# Mutating a nanobody against a UspA domain protein

The target is a UspA domain-containing protein from Bacteria candidate phyla.

Target sequence: MFQKILIANDGSDCAFKALRAAVKLARRSGAELHQLSVEEHLPHYAATVGEVIEKQLEDQRYFEKVAEESKQIAADESVRLTCHILPGHEVETVVRFAEENHFDLLVIGHKGHSKIWPFHMGSTASKIADHVKCSLLIVQ

Starting nanobody, numbered sequentially like the target: QVQLQESGGGLVQAGGSLRLSCAVSGISFRYAQMYWYRQAPGKQRELVAIIDTIGDKKYADSAKGRFTISRDNTKNTVYLQMDNLKPEDTAVYYCNAYLNFKHYWGQGTQVTVSS

Structure prediction before any mutation:
Amino acid sequence: MFQKILIANDGSDCAFKALRAAVKLARRSGAELHQLSVEEHLPHYAATVGEVIEKQLEDQRYFEKVAEESKQIAADESVRLTCHILPGHEVETVVRFAEENHFDLLVIGHKGHSKIWPFHMGSTASKIADHVKCSLLIVQ
Amino acid sequence: QVQLQESGGGLVQAGGSLRLSCAVSGISFRYAQMYWYRQAPGKQRELVAIIDTIGDKKYADSAKGRFTISRDNTKNTVYLQMDNLKPEDTAVYYCNAYLNFKHYWGQGTQVTVSS
């Protein structure tokens, strides 16, 4: 069925639900499983090297914890997970990474950090669905 | 081995233009955020411009309207077009790549603007 699966994980509860589903799919299918986290919150107003580095260290700590937790979840199911952390715009980076690395399934949560309304798809998920070229699984 | 090589610096009269280039090897350039910094003698290294992986750009106030950052992912090269140069733009200009939570620096290229 699917041979190479990408899960996008921004550290939200919805993203971790999506990860658990992707891990189970990979276990059953033997698919190669990768996770992508996008470092999106680069400070737009940084004027010094020190300000840029400080913000990036905060982001590093956050996404390293996300990756560590993700690897443990996968290991508990005996699934190898390769984690990637890239800087950029979330939608563009996810779509481009999936296409360039020939993923045949992208797995995302219904919502990221926004939980404004329980029955509406988050703007990031909606935009990914509009642009991604491989199969898409949205986990609710 | 990651290498960043700046070129295009030199001496120019006030009001003139220069185009800096930075060739990058040893990393996945298309996934790197690229920066230009500068350092005048006795001053801290300061940010000049940022270009992200999709081509969105940010500038320091001192550069806005005069400097343009750009990138060519097919040549693994980032550029800084500097127009209407002023003596206060005299500095060593550094190329910087950010990927995998690491900053990679070039050697710098000297820009000198005479009055």

Every structure and binding outcome here is a computed prediction, with no experimental measurement behind it.

1. Asn100Tyr with His103Asn, both in the binder's CDR3, appears strongly beneficial to predicted binding. Asn100 only grazes the target's Ile85, whereas tyrosine rests against its Leu86, a plausible gain from covering a hydrophobic strand residue. Asn103 preserves the histidine's hydrogen bond to target Gln56, and the binder's Arg45 adds a backbone hydrogen bond to target Val49. The two mutations share the credit and become the baseline.

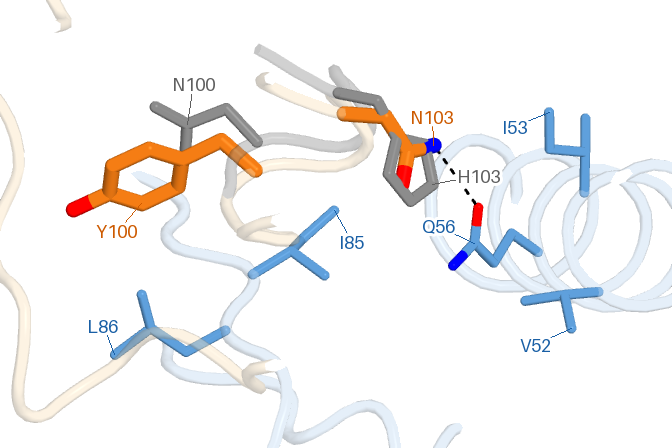
Asn100Tyr and His103Asn near target Gln56, Ile85 and Leu86, with old side chains gray, new ones orange and target residues blue. Throughout, dashed lines are the polar contacts of just the one model drawn; the text goes by what most predictions agree on, which may be fewer bonds.

2. For Tyr98His with Leu99Met, the predicted change in binding is a decrease. The binder's Tyr98 hydrogen-bonds to target Glu39 and lies against Glu39, Gln56 and Pro87. The smaller histidine keeps the bond but packs only against Gln56. Methionine gives up leucine's contact with Pro87, so both positions let go of that proline, which may explain the decline. The baseline stays.

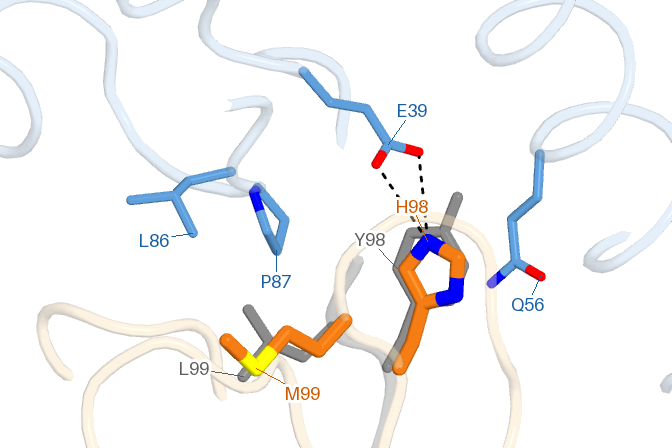
Tyr98His and Leu99Met beside target Glu39, Gln56, Leu86 and Pro87.

3. After Arg30Asp and Tyr98Asp, the binder is predicted to hold the target far more loosely than the baseline does. No reliable bound arrangement emerges, so the new contacts are unknown. In the baseline, CDR1's Arg30 forms a salt bridge with target Glu100, and Tyr98 bonds to target Glu39. Aspartates would put negative charge near both glutamates, a possible source of repulsion. Neither is kept.

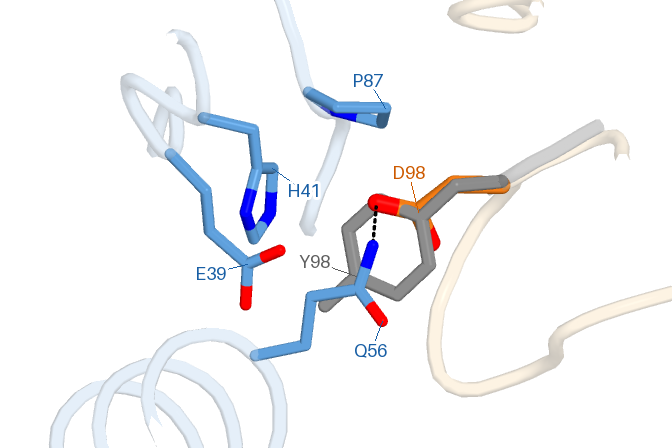
Tyr98Asp with target Glu39, His41, Gln56 and Pro87.

4. Next to the baseline, the Gln33Asn and Leu99His variant is predicted to bind much worse. In CDR1, asparagine still touches target Pro87 as glutamine does. The more polar His99 loses leucine's contact with that proline and finds no lasting partner. That is the visible loss, though the shorter side chain at 33 may also matter. Both are discarded.

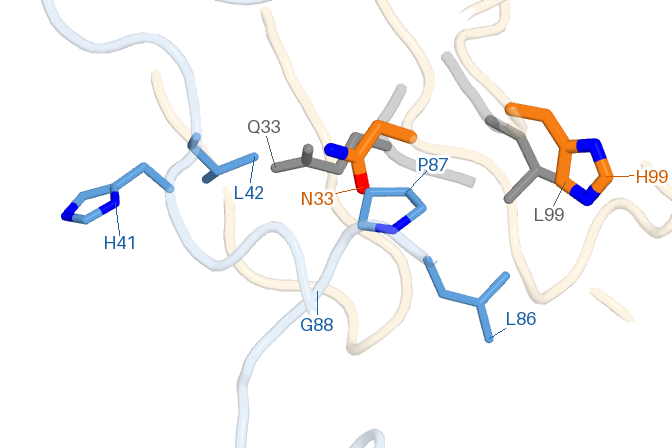
Gln33Asn and Leu99His near target Leu42, Leu86 and Pro87.

5. The sequence containing Tyr98Lys and Phe101Tyr is expected to bind far more loosely. Lysine could in principle pair with target Glu39, but it lacks tyrosine's broad packing surface. The other mutation adds a hydroxyl to a ring that sits against target Glu39, Asp59, Gln60, Phe63 and Ile85. With no trustworthy model of the complex, these remain possible causes only, and the baseline is unchanged.

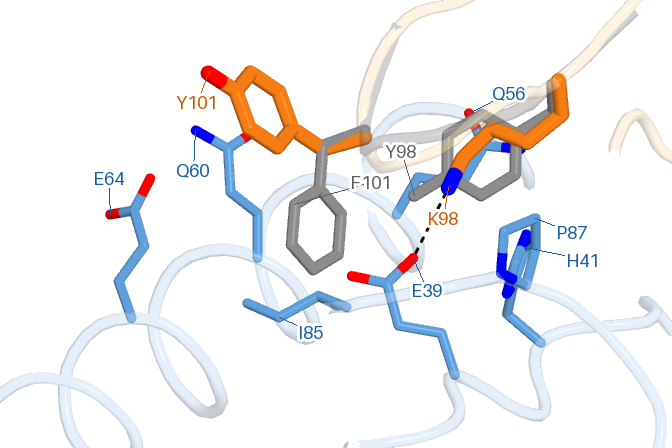
Tyr98Lys and Phe101Tyr among target Glu39, Gln56, Gln60 and Ile85.

6. Given Tyr31Phe and Phe101Leu, predicted binding rises. In CDR1, Tyr31 touches target Leu86 and hydrogen-bonds to Glu100. Phenylalanine gives up that bond but nestles against Leu86, Arg96, Phe97 and Glu100, suggesting that this patch suits a plain hydrophobic ring. Leu101 keeps target Gln60 and Ile85, leaves Glu39, Asp59 and Phe63, and reaches Glu64. The binder's Leu99 loses Pro87, so that contact is evidently not essential. Either mutation could drive the gain, and both enter the baseline.

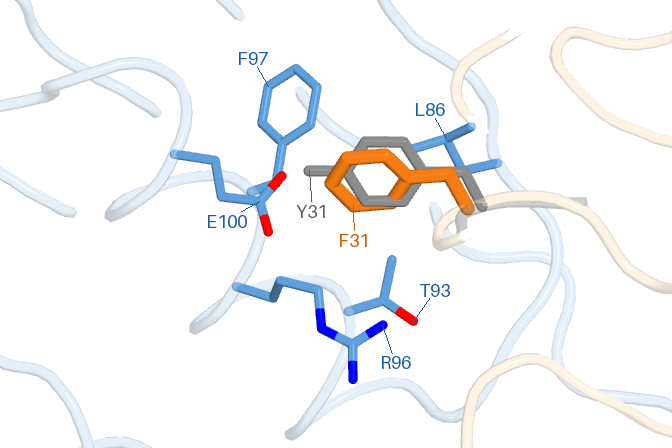
Tyr31Phe against target Leu86, Arg96, Phe97 and Glu100.

7. Gln33Leu with Tyr100Glu appears strongly detrimental to predicted binding. Leucine retains the glutamine's current partners, target Leu42 and Pro87. The binder's Glu100 merely brushes the target strand where tyrosine covered Leu86. A charged group is probably a poor match for that hydrophobic surface, although the pairing prevents firm blame. Neither mutation carries forward.

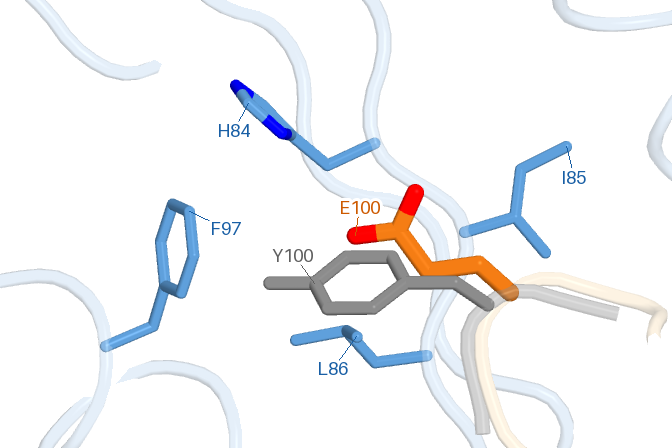
Tyr100Glu beside target His84, Ile85, Leu86 and Phe97.

8. For Gln33Val with Lys58Gly, the computed change in binding is a large decrease. Both original residues lean on Leu42 in a target loop. Short, branched valine reaches only Pro87, and glycine in CDR2 has no side chain to offer. Uncovering Leu42 from two sides is a likely cost, and the binder's framework also loses contacts with target Thr48 and Val52. The baseline stands.

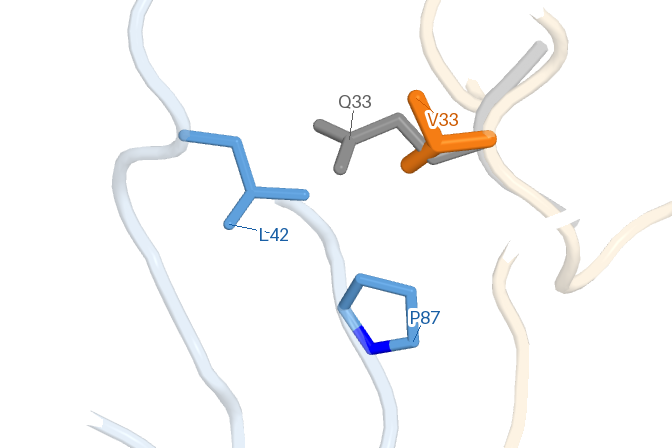
Gln33Val with target Leu42 and Pro87.

9. After Phe31Asp and Leu101Tyr, the modelled binder grips the target much more loosely than the baseline does. Aspartate gains a salt bridge to target Arg96 but surrenders the ring's packing against Leu86, Arg96, Phe97 and Glu100. Tyr101 keeps target Gln60 and Ile85 while exchanging Glu64 for Glu39. The new charge pair apparently cannot make up for what is lost, and both mutations are dropped.

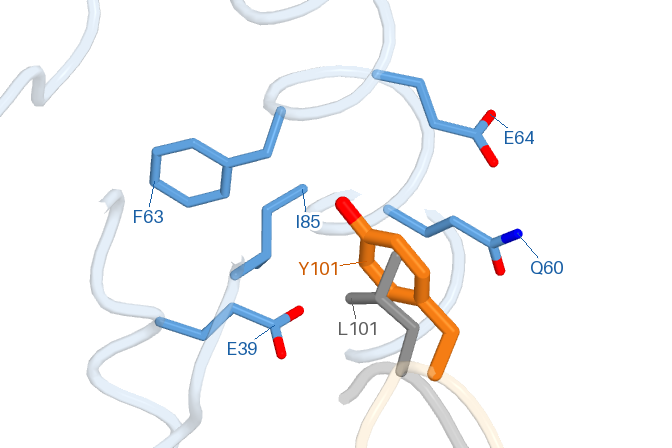
Leu101Tyr near target Glu39, Gln60, Glu64 and Ile85.

10. Next to the baseline, the Arg30Ser variant is predicted to bind better. Serine sacrifices the salt bridge to target Glu100, but keeps the backbone hydrogen bond to target Arg96 and adds a side-chain bond to it. It also removes a positive charge near Arg96, which may relieve repulsion. Elsewhere, the binder's Leu99 settles against target Leu86. This lone mutation earns the credit and joins the baseline.

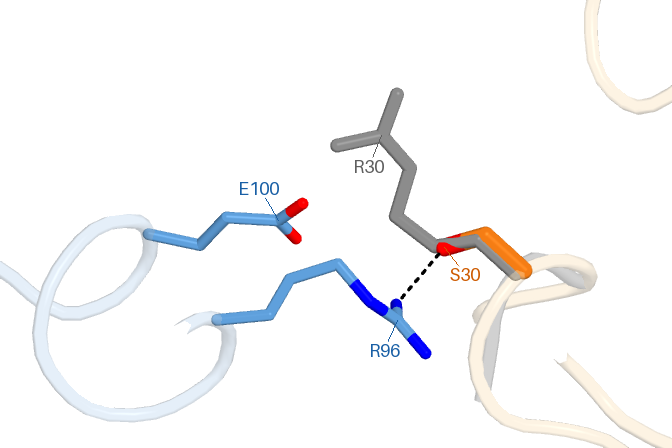
Arg30Ser beside target Arg96 and Glu100.

11. The sequence containing Tyr98Arg and Tyr100Asn binds far more loosely in the prediction. Arginine forms a salt bridge with target Glu39 and bonds to the backbone of Gln56, but loses Pro87 and tyrosine's hydrogen bond to Gln60. Asn100 swaps packing on target Leu86 for a backbone bond with Ile85. The binder also loses contacts at target Val49 and Val52. The added polar links seem a poor trade for two rings, so the baseline stays.

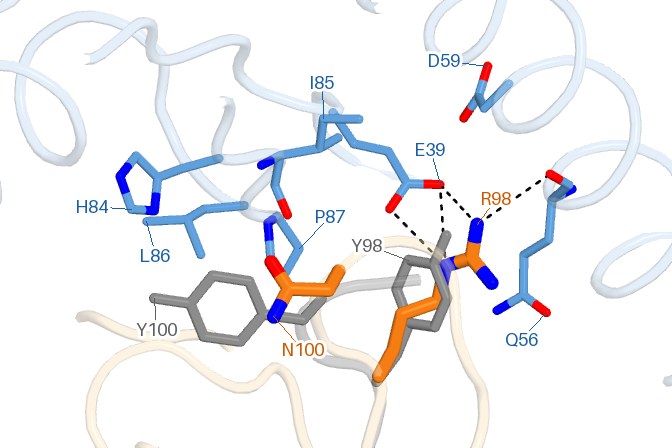
Tyr98Arg and Tyr100Asn with target Glu39, Gln56, Ile85, Leu86 and Pro87.

12. With Tyr100Trp and Leu101His, predicted binding drops sharply. Despite its size, tryptophan only skims target Ile85 and Leu86, hinting that aromatic character alone is insufficient here. Histidine retains leucine's packing partners and bonds to target Glu39, but loses a backbone hydrogen bond to Gln60. Either mutation could be responsible, and neither is retained.

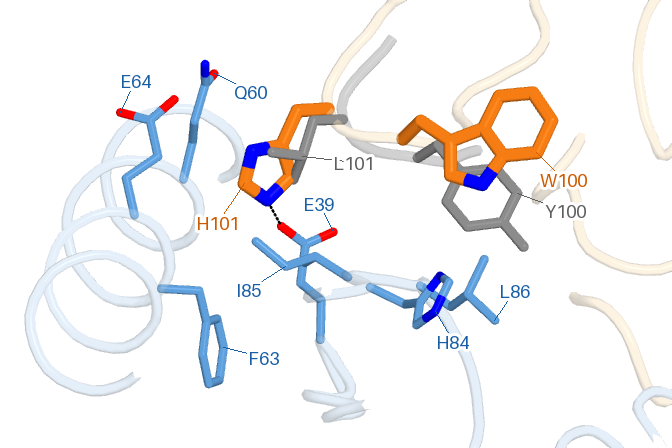
Tyr100Trp and Leu101His near target Glu39, Gln60, Ile85 and Leu86.

13. Lys57Thr with Leu99Ile appears inconsequential for predicted binding. Position 57 in CDR2 has no consistent contact with the target as either residue. Isoleucine touches target Leu86 just as leucine does, consistent with their similar size and hydrophobicity. With no clear gain, the baseline remains.

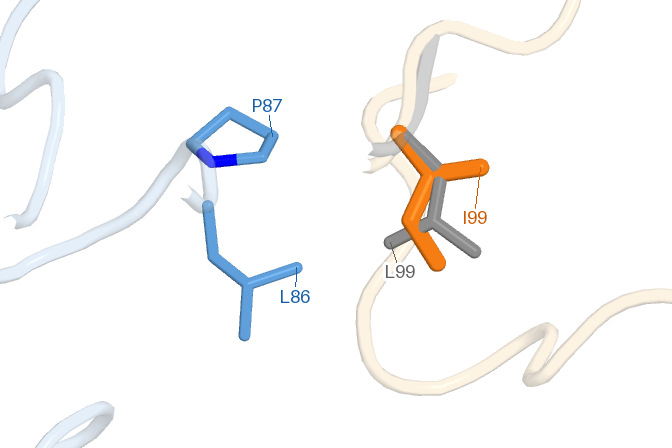
Leu99Ile beside target Leu86 and Pro87.

14. For Lys57Thr alone, binding shows essentially no predicted change. Neither side chain engages the target, which probably explains the indifference. Read with the previous round, this suggests that Leu99Ile is also roughly neutral. The baseline keeps its lysine.

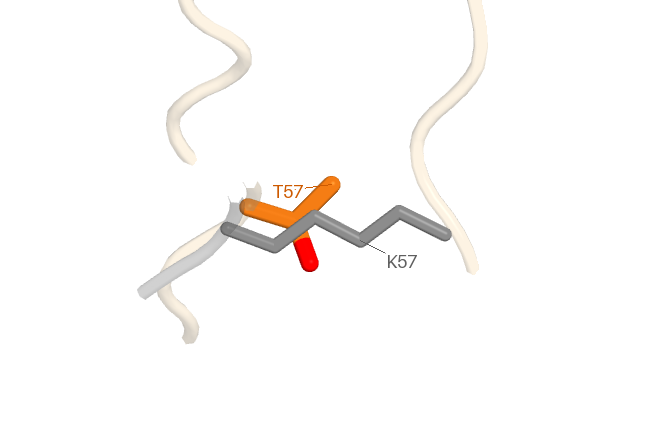
Lys57Thr, with no target residue close enough to draw.

15. After Tyr100Ile, the binder is expected to hold on far more loosely than the baseline does. Isoleucine hardly reaches target Ile85 and Leu86. The binder's Leu99 also slips off Leu86, and Ser30 loses its side-chain bond to target Arg96. This single mutation shows that the predictions depend heavily on Tyr100. Since asparagine, glutamate and tryptophan also fail to cover Leu86, tyrosine's particular shape and reach probably matter. The mutation is discarded.

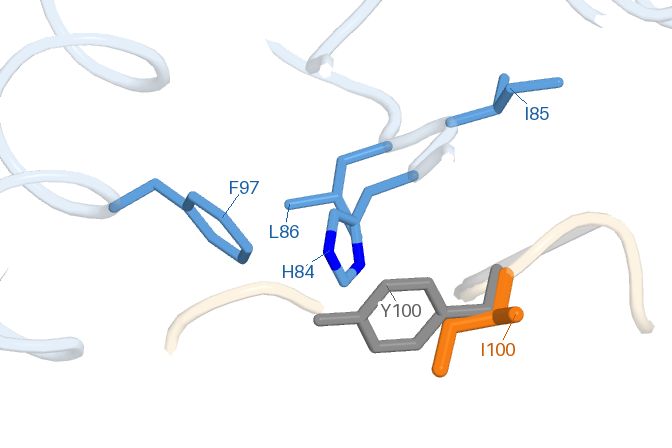
Tyr100Ile near target His84, Ile85, Leu86 and Phe97.

The best design comes from round 10 and carries Arg30Ser, Tyr31Phe, Asn100Tyr, Phe101Leu and His103Asn. It is predicted to bind far better than the starting nanobody, with a confidently modelled interface.

Final sequence: QVQLQESGGGLVQAGGSLRLSCAVSGISFSFAQMYWYRQAPGKQRELVAIIDTIGDKKYADSAKGRFTISRDNTKNTVYLQMDNLKPEDTAVYYCNAYLYLKNYWGQGTQVTVSS

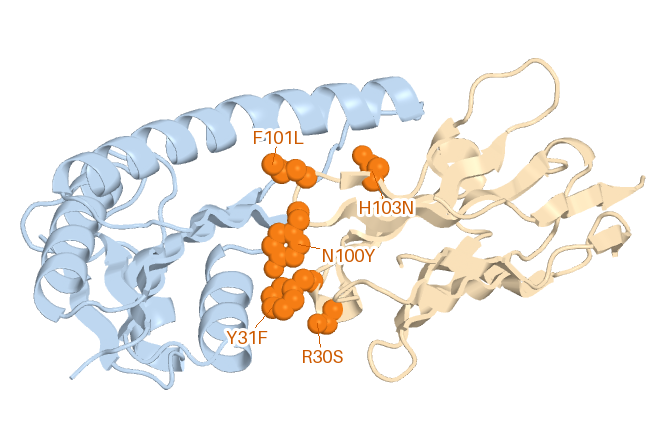
The final complex, with the target pale blue, the binder pale orange and side chains that differ from the start as orange spheres.

Against this target, the predictions favor close packing around Leu86 and Pro87, edged with uncharged hydrogen-bonding groups. On the binder, that means phenylalanine at 31, leucine or isoleucine at 99, and tyrosine at 100, the best-isolated requirement. Tyrosine at 98 combines packing on Pro87 with bonds to target Glu39 and Gln60, and every variant replacing it fares worse, though always alongside another mutation. Serine is favored over arginine at 30, beside target Arg96.

The favored design also has leucine at 101 against target Gln60, Glu64 and Ile85, and Asn103 and Tyr35 bonding to target Gln56. Its long Gln33 and Lys58 side chains reach target Leu42. Its framework residues Tyr37, Arg45 and Trp105 cover target Val49, though none is tested by mutation, while position 57 tolerates threonine.

The predictions disfavor variants that shorten the side chains around target Leu42 or replace the binder's rings at 31, 98 and 100 with charged residues, even when a new salt bridge forms.